# Fitting a three-helix minibinder to an arginine phosphatase: what each mutation does at the interface

The target is low molecular weight protein arginine phosphatase from Bacillales, an enzyme that removes phosphate from phosphorylated arginines in proteins.

Target sequence: MKRVLFVCTGNTCRSPMAEAILTHMAKQKQFPLQVRSAGIYAVPGDNISPQAKEVLSTEGIQTDHCAQRLSEELLEWADVILTMTKQHKNAVLLESPTLNKKVYTLTEYITDDAFDIMDPYGSSVEVYRRCAEEIYQHLETLMEKWSKE

The binder is a 73-residue helical minibinder, and this is the version everything starts from.

Starting design: QELVELFLEIFRDYFEGRGKRPSDEVMREFAEELARRVIAAAERSQPTSLREKYKIFDRIRAEVLEEFRERLQ

Predicted starting complex, target first:
Amino acid sequence: MKRVLFVCTGNTCRSPMAEAILTHMAKQKQFPLQVRSAGIYAVPGDNISPQAKEVLSTEGIQTDHCAQRLSEELLEWADVILTMTKQHKNAVLLESPTLNKKVYTLTEYITDDAFDIMDPYGSSVEVYRRCAEEIYQHLETLMEKWSKE
Amino acid sequence: QELVELFLEIFRDYFEGRGKRPSDEVMREFAEELARRVIAAAERSQPTSLREKYKIFDRIRAEVLEEFRERLQ
């Protein structure tokens, strides 16, 4: 069973949406995954942003996620660490350089192109929805990649 | 420079929950000051664990937020 850790900065927007969406996909496809998320500079216990929660809810995905910090335990637990941006990847590797074989941006991992996933903070629910749709598409590619392994 | 961009994300997230949104210029000043102080403190104390690094970060974030409090209204 593969253990996947998504990472962004605060663990209130992008990485919780990625966690919730992939968990939902894996359950529907009966694909055995353990999925978690964390923030490099999260404030432990912060709620998922209301806009992110709303977007997930309209897709039938419920979450009571609370922000958690990146920790040595989480880094060791993960089989693969998928960051939302290159800056997140660099920050993780700065803290633990020996992890270079399991830390990637999400887009770099699934394609040859390493596009950053935009921070929707401060925007309308519609911008959060577009961010979630982008993440969803990348996670579909990820699931297809792993189904062939 | 990359550290400043990460701290900008932190400040945006922080203010979402407080119903205030400082100007982009004020948020950048926050991020730059936080980065400067975190780097200086890390050079001074040479932390060896994430727990120690987070203690430095938490202390400095609280100090910078307090010093900028009036500009964040």

## How the starting design sits

Two of the binder's helices do the work. Helix 1 lies across the loop holding the target's T9, T12 and C13, next to the loop with D119 and Y121. Near the start of this helix, the binder's L6 packs on the target's Q87 and its F7 packs on Y41. Further along, E9 forms a salt bridge with the target's R14 and hydrogen bonds to T9 and H88, R12 packs on Y121, and E16 packs on Y121 and hydrogen bonds to Y128.

Helix 3 covers a neighbouring patch. There L50 packs on the target's S71, E72 and E95, K53 pairs with E95, Y54 covers I40, Y41 and R69, F57 packs on Y41, and D58 forms a salt bridge with R69.

Structures and binding effects alike come from a model that predicts the complex and scores its interface; nothing here is measured. Each design below is compared with the baseline, meaning the best design so far.

## Helix 1 along the T12 and Y121 loops

The first design is I10A + D13F. In the starting design, I10 packs on the target's T9 and Y41, while D13 sits near D119, so two negative charges face each other.

Introducing I10A + D13F will, by prediction, raise binding to the target, and both mutations join the baseline. A10 still packs on Y41 but gives up T9. F13 packs on T12, S49, P50 and Y121. Elsewhere on the binder, Y14 now packs on V43, R18 forms a salt bridge with D46, and E2 packs on Q87. Swapping a repelled charge for a broad aromatic ring may explain the gain, though the pair was only tested together.

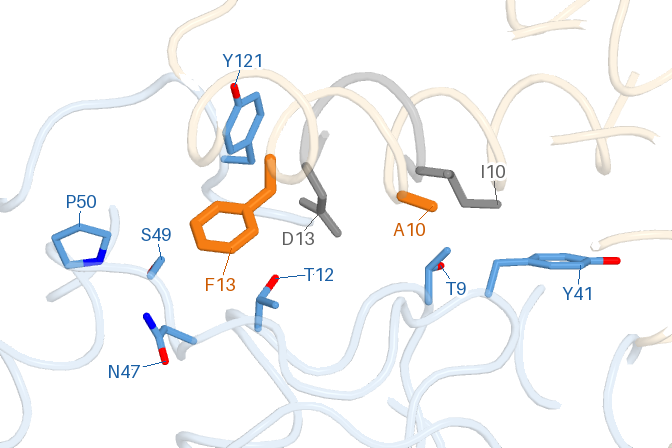
Close-up of I10A and D13F, with the old side chains in gray, the new ones in orange and target residues including T9, T12, Y41, P50 and Y121 in blue. Each close-up shows one of several predicted models, with close polar atoms joined by dashes; a bond that most other predictions lack is treated as absent in the text.

Next comes E2Q + Y14L. In the baseline, E2 packs on the target's Q87 and hydrogen bonds to it through its own backbone, and Y14 packs on V43.

Taken together, these two mutations may well give a variant that binds the target less tightly than the baseline, according to the prediction, so neither is kept. Q2 holds the backbone hydrogen bond but loses the packing. L14 only grazes V43 and D46, and the binder's R18 lets go of D46. Leucine offers less surface than tyrosine, which may be part of the loss.

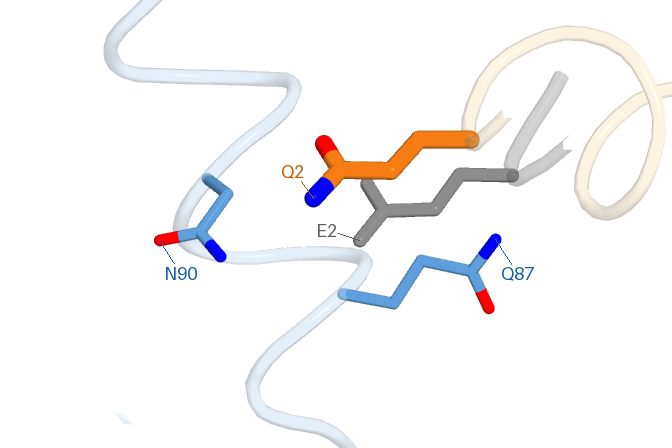
Close-up of E2Q beside the target's Q87 and N90.

The following design returns to position 13 with a single mutation, F13E. The phenylalanine there packs on the target's T12, S49, P50 and Y121.

Grafting F13E onto the baseline greatly improves its predicted grip on the target, and E13 is carried forward. The new glutamate hydrogen bonds to T12 and packs on C13, even though it again puts a negative charge near D119. The binder's E16 gains hydrogen bonds to Q51 and to the backbone of G122, and Y54 packs on Y41 again. In exchange, E2 loses its packing on Q87 and R12 loses a backbone hydrogen bond to Y121. A likely reason is that a polar side chain can hydrogen bond to T12 where a phenylalanine cannot.

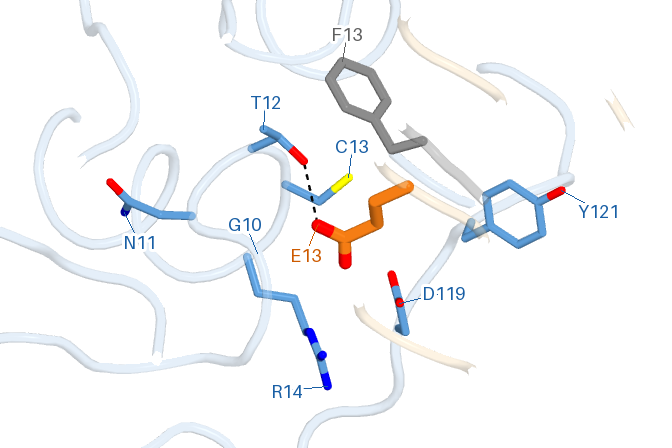
Close-up of F13E among the target's T12, C13, R14, D119 and Y121.

## The charged contacts: R14, Y121 and R69

The next design, E5D + R12Q + D58E, makes three conservative-looking changes. E5 only brushes the target's Q87, R12 packs on Y121, and D58 forms the salt bridge with R69.

E5D + R12Q + D58E in the binder: likely a far poorer binder than the baseline, as modelled, and all three are dropped. Yet D5 still brushes Q87, Q12 packs on Y121 and adds a hydrogen bond to it, and E58 keeps the salt bridge while also packing on R69. The contacts don't explain the size of this drop, and nothing shows which mutation causes it.

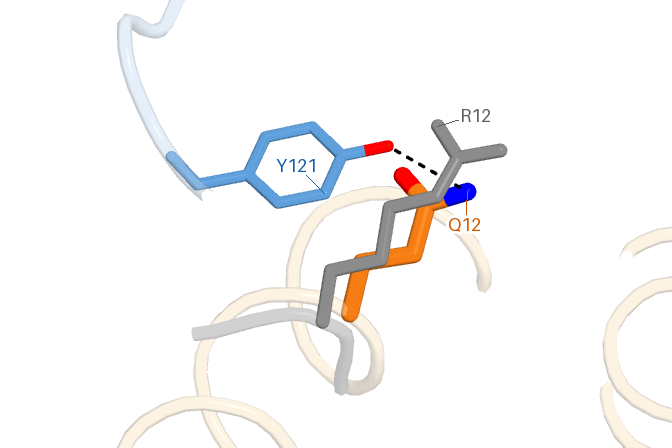
Close-up of R12Q against the target's Y121.

E9H + R12K comes next. E9 is the busiest residue on helix 1, with its salt bridge to the target's R14, hydrogen bonds to T9 and H88, and packing on T9, all despite sitting near D119. R12 packs on Y121.

Introducing E9H + R12K will, by prediction, lower binding to the target by a large margin, so the baseline stands. H9 packs on T9 and D119 and hydrogen bonds to D119, but the link to R14 is gone. K12 still packs on Y121 and adds a backbone hydrogen bond to it. On helix 3, the binder's Y54 loses its packing on I40 and Y41. Losing the negative charge that paired with R14 is a plausible cause, although R12K may contribute.

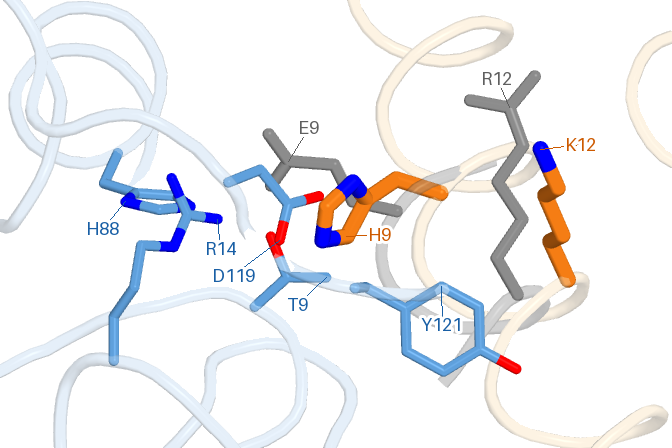
Close-up of E9H and R12K near the target's T9, R14, H88, D119 and Y121.

The design after that is E13A + I39V + F57Y. E13 hydrogen bonds to the target's T12 and packs on C13, I39 on helix 2 has no steady contact with the target, and F57 packs on Y41.

Taken as a set, these mutations may well bind the target about as tightly as the baseline, the model suggests, and none is adopted. A13 merely grazes T12 and Y121, V39 still touches nothing steadily, and Y57 packs on Y41 as the phenylalanine did. The binder's E16 trades its hydrogen bond to the G122 backbone for one to Y128. The lost contacts at position 13 may be offset elsewhere, but this trio cannot show where.

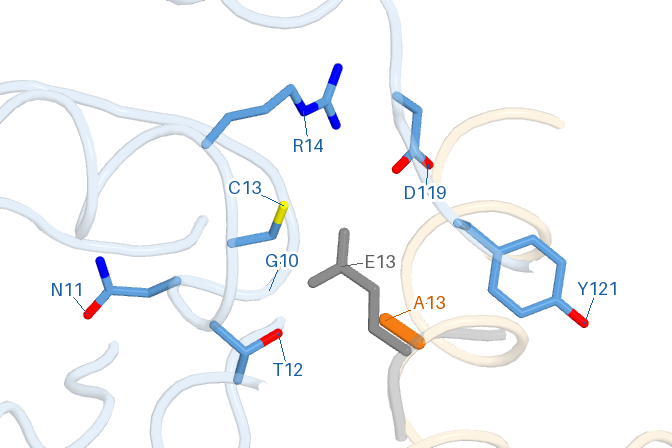
Close-up of E13A near the target's T12, C13, D119 and Y121.

E9A + E13D + K53R touches both helices. E9 and E13 make the contacts already described, and K53 packs on the target's E95 and forms a salt bridge with it.

Grafting E9A + E13D + K53R onto the baseline greatly loosens its predicted grip on the target, and the set is discarded. A9 keeps only its packing on T9. D13 still hydrogen bonds to T12 but now packs on Y121 instead of C13, and R53 keeps the salt bridge to E95 without the packing. The binder's E16 loses its hydrogen bonds to Q51 and G122, and Y54 no longer packs on I40. Alanine cannot replace the charge that E9 offers R14, which probably matters here, though the other two mutations can't be cleared.

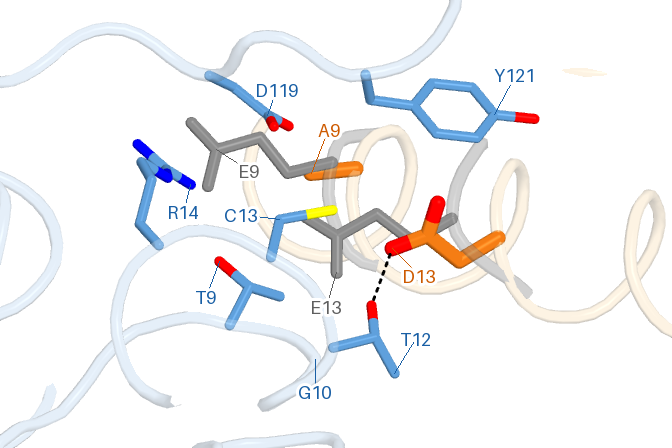
Close-up of E9A and E13D around the target's T9, T12, C13, R14, D119 and Y121.

D58Q stands by itself. It replaces the aspartate on helix 3 that forms the salt bridge with the target's R69.

D58Q in the binder: likely a far poorer binder than the baseline, by the model's estimate, so D58 stays. Q58 makes no steady contact with the target, and the neighbouring Y54 loses its hydrogen bond to the I40 backbone and its packing on I40 and Y41. The simplest inference is that neutral glutamine cannot form a salt bridge with R69.

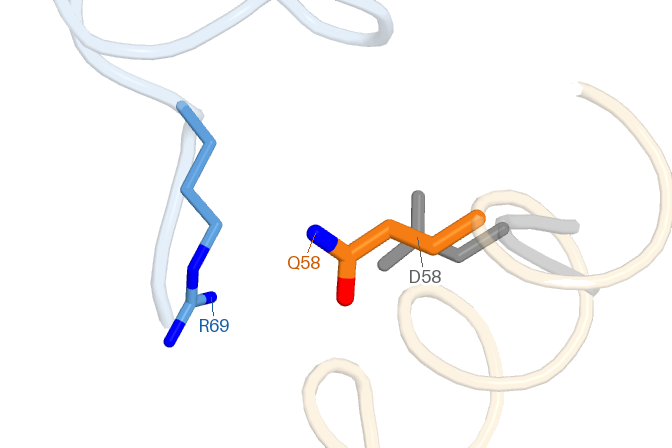
Close-up of D58Q beside the target's R69.

## The Y41 and Q87 surface

L6H + R12I + Y54N changes three contact residues. L6 packs on the target's Y41 and Q87, R12 packs on Y121, and Y54 packs on I40, Y41 and R69 while hydrogen bonding to the I40 backbone.

Introducing L6H + R12I + Y54N will, by prediction, lower binding to the target severely, and the baseline is unchanged. H6 keeps both of its neighbours and adds a hydrogen bond to Q87, and I12 still packs on Y121. N54 contacts R69 and the L70 backbone but loses I40 and Y41. Asparagine is smaller than tyrosine and has no ring to cover those residues, which may account for some of the loss.

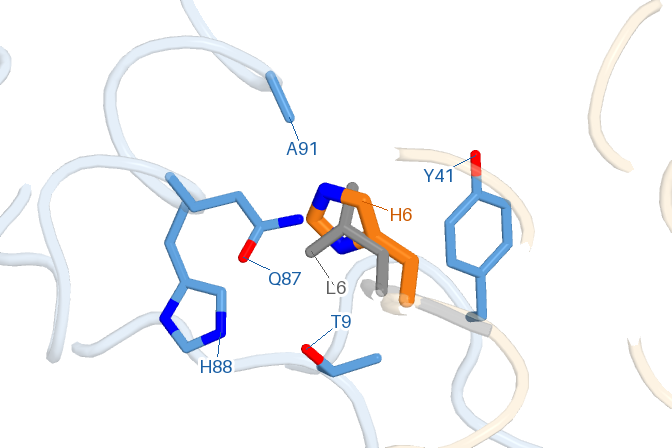
Close-up of L6H near the target's Y41, Q87, H88 and A91.

L6K + F7L stays at the same end of helix 1. In the baseline, L6 packs on the target's Y41 and Q87, and F7 packs on Y41.

Taken as a pair, they may well bind the target far less tightly than the baseline in the model's view, and neither is kept. The model no longer places these residues reliably against the target, so there are no new contacts to read. Putting a charged lysine where a greasy leucine packed is one possible cause, but the pair doesn't separate it from F7L.

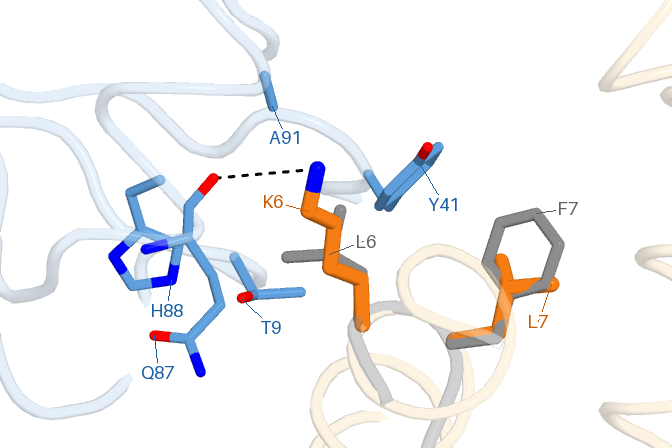
Close-up of L6K and F7L by the target's T9, Y41, Q87, H88 and A91.

## Positions 10, 13 and 16 on helix 1

A10Q + E13N + E16N alters three positions on one helix. A10 grazes the target's T9 and Y41, E13 contacts T12 and C13, and E16 packs on Y121 and hydrogen bonds to Q51 and the G122 backbone.

Grafting A10Q + E13N + E16N onto the baseline greatly loosens its grip on the target, again as a prediction, and all three are rejected. Q10 does find a hydrogen bond to the Y41 backbone and packs on V43. But N13 only grazes D46, and N16 has no steady contact. Asparagine is shorter than glutamate and uncharged, which may be why those contacts disappear.

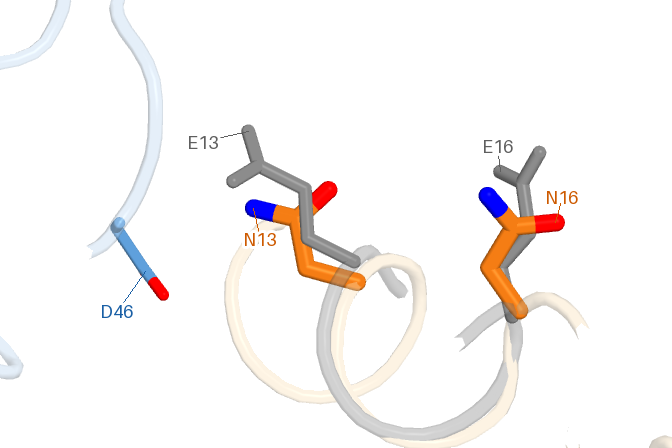
Close-up of E13N and E16N near the target's D46, with the old binder laid onto the new pose.

E13R then tests position 13 alone, reversing the charge of the residue that hydrogen bonds to the target's T12 and packs on C13.

E13R in the binder: likely on par with the baseline, as computed, so E13 remains. R13 forms a salt bridge with D119, hydrogen bonds to Y128, and packs on C13 and Y121. Meanwhile the binder's E16 loses its hydrogen bonds to Q51 and the G122 backbone. The attraction to D119 probably offsets those losses without exceeding them.

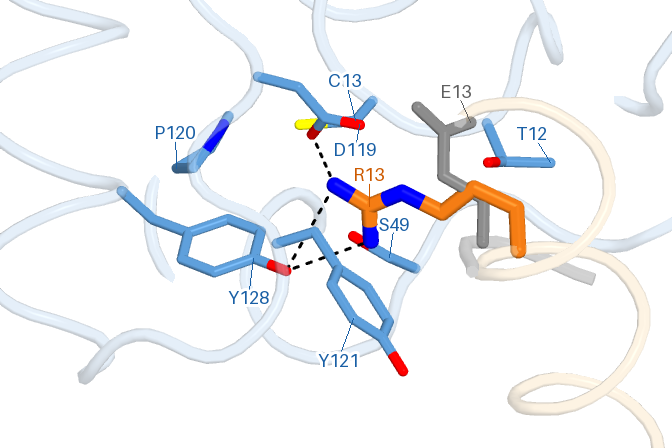
Close-up of E13R near the target's T12, C13, D119, Y121 and Y128.

## Y41 again, from both helices

E2A + F7L + F57Y works around the target's Y41 and Q87. E2 makes a backbone hydrogen bond to Q87, while F7 and F57 both pack on Y41.

Introducing E2A + F7L + F57Y will, by prediction, raise binding to the target, and all three mutations enter the baseline. A2 only grazes Q87, L7 and Y57 both still pack on Y41, and the binder's Y54 loses its packing there. The listed contacts shrink slightly if anything, so they don't explain the gain, and it can't be assigned to any one mutation.

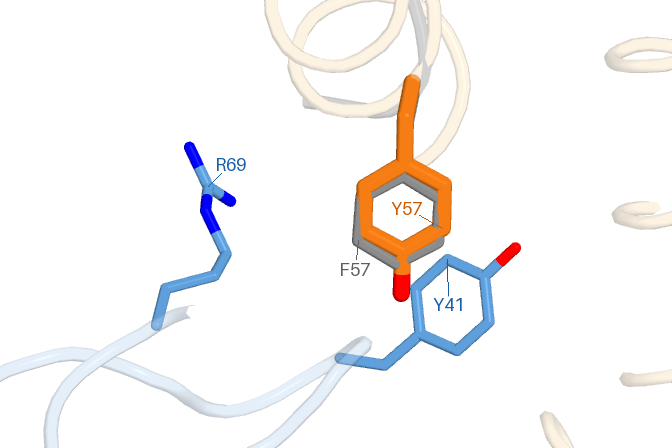
Close-up of F57Y beside the target's Y41 and R69.

E52A + Y54Q follows on helix 3. E52 has no steady contact with the target, while Y54 packs on I40 and R69 and hydrogen bonds to the I40 backbone.

Taken together, the two may well bind the target about as tightly as the baseline, the prediction says, and the baseline is kept. A52 still touches nothing steadily. Q54 gives up the packing and hydrogen bonds to the L70 backbone instead. Glutamine is polar enough to keep a hydrogen bond here, which may compensate for the lost ring.

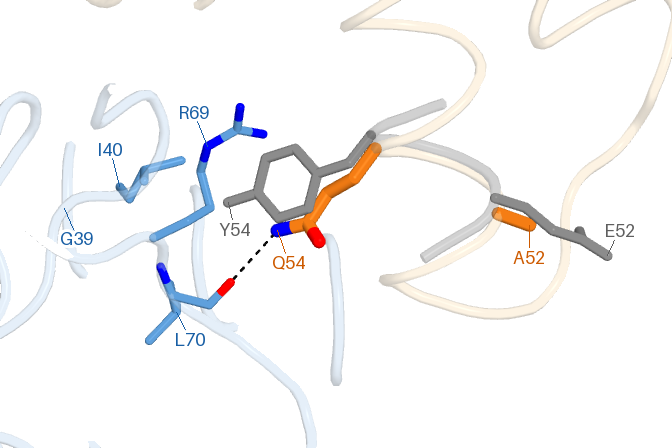
Close-up of Y54Q and E52A near the target's I40, R69 and L70.

L7F + G17V comes next. L7 packs on the target's Y41, and G17, near the end of helix 1, has no steady contact.

Grafting L7F + G17V onto the baseline leaves its predicted grip on the target about unchanged, and neither is adopted. F7 packs on Y41 just as L7 did, V17 gains packing on T12, and the binder's Y54 packs on Y41 again. Leucine and phenylalanine are both hydrophobic, so either probably suits Y41, and the extra contact at T12 adds no visible benefit.

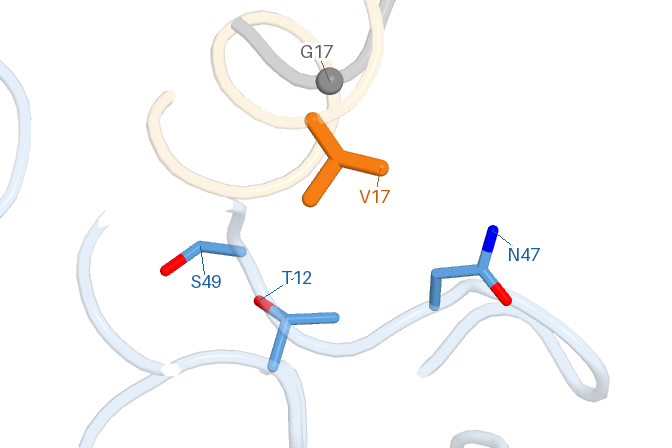
Close-up of G17V near the target's T12, N47 and S49.

E5W + Y57T pairs a large aromatic with the loss of another. E5 brushes the target's Q87, and Y57 packs on Y41.

E5W + Y57T in the binder: likely a far poorer binder than the baseline, by prediction, so both are refused. W5 packs on Q87 and T57 still touches Y41, while Y54 gains a hydrogen bond to the L70 backbone. Against that, the binder's R51 loses its salt bridge with E72, and its R61 comes close to R69, like charge to like charge. That less favourable charge pattern may contribute, but the two mutations can't be separated.

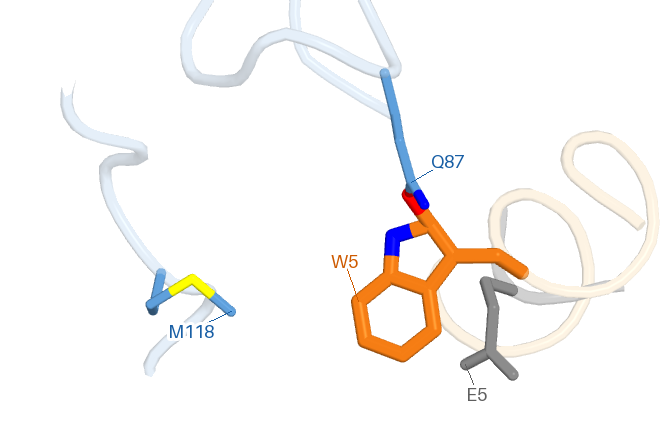
Close-up of E5W near the target's Q87 and M118.

## The complete interface

The best design overall is therefore the starting design with E2A, F7L, I10A, D13E and F57Y. It is predicted to bind far better than the starting design, and the model is confident of its interface.

Final design: QALVELLLEAFREYFEGRGKRPSDEVMREFAEELARRVIAAAERSQPTSLREKYKIYDRIRAEVLEEFRERLQ

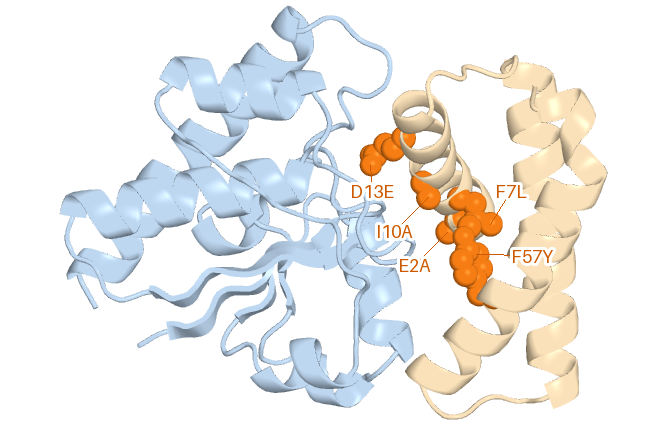
The whole final complex, with the target in pale blue, the binder in pale orange, and the side chains that differ from the start as orange spheres.

## What this target wants from a binder

The predictions favor a negative charge at each of two places. D58 faces R69, and losing its charge is costly even as a single mutation; D58E also appears in a failing set, so aspartate is the safer choice. E9 faces R14, and both sets that replace it fare far worse, though always with other mutations present.

R12, against Y121, is best left alone: glutamine, lysine and isoleucine each appear in far weaker designs, never in isolation. Position 13 is more forgiving. Glutamate clearly beats phenylalanine there, arginine matches it, and alanine is tolerated in one set. Glutamate also looks sensible at 16, where asparagine loses its contacts within a failing trio.

Around Y41, the predictions favor hydrophobic or aromatic side chains: leucine at 6, leucine or phenylalanine at 7, and tyrosine or phenylalanine at 57. Histidine or lysine at 6 and threonine at 57 occur only in much weaker sets. Alanine serves well at 10. Position 54 accepts tyrosine or glutamine, while asparagine there is suspect but unproven.

Above all, avoid giving up the charge partners of R14 and R69, and don't judge a mutation by its contacts alone, since several designs here keep most of theirs and are still predicted to bind far less well.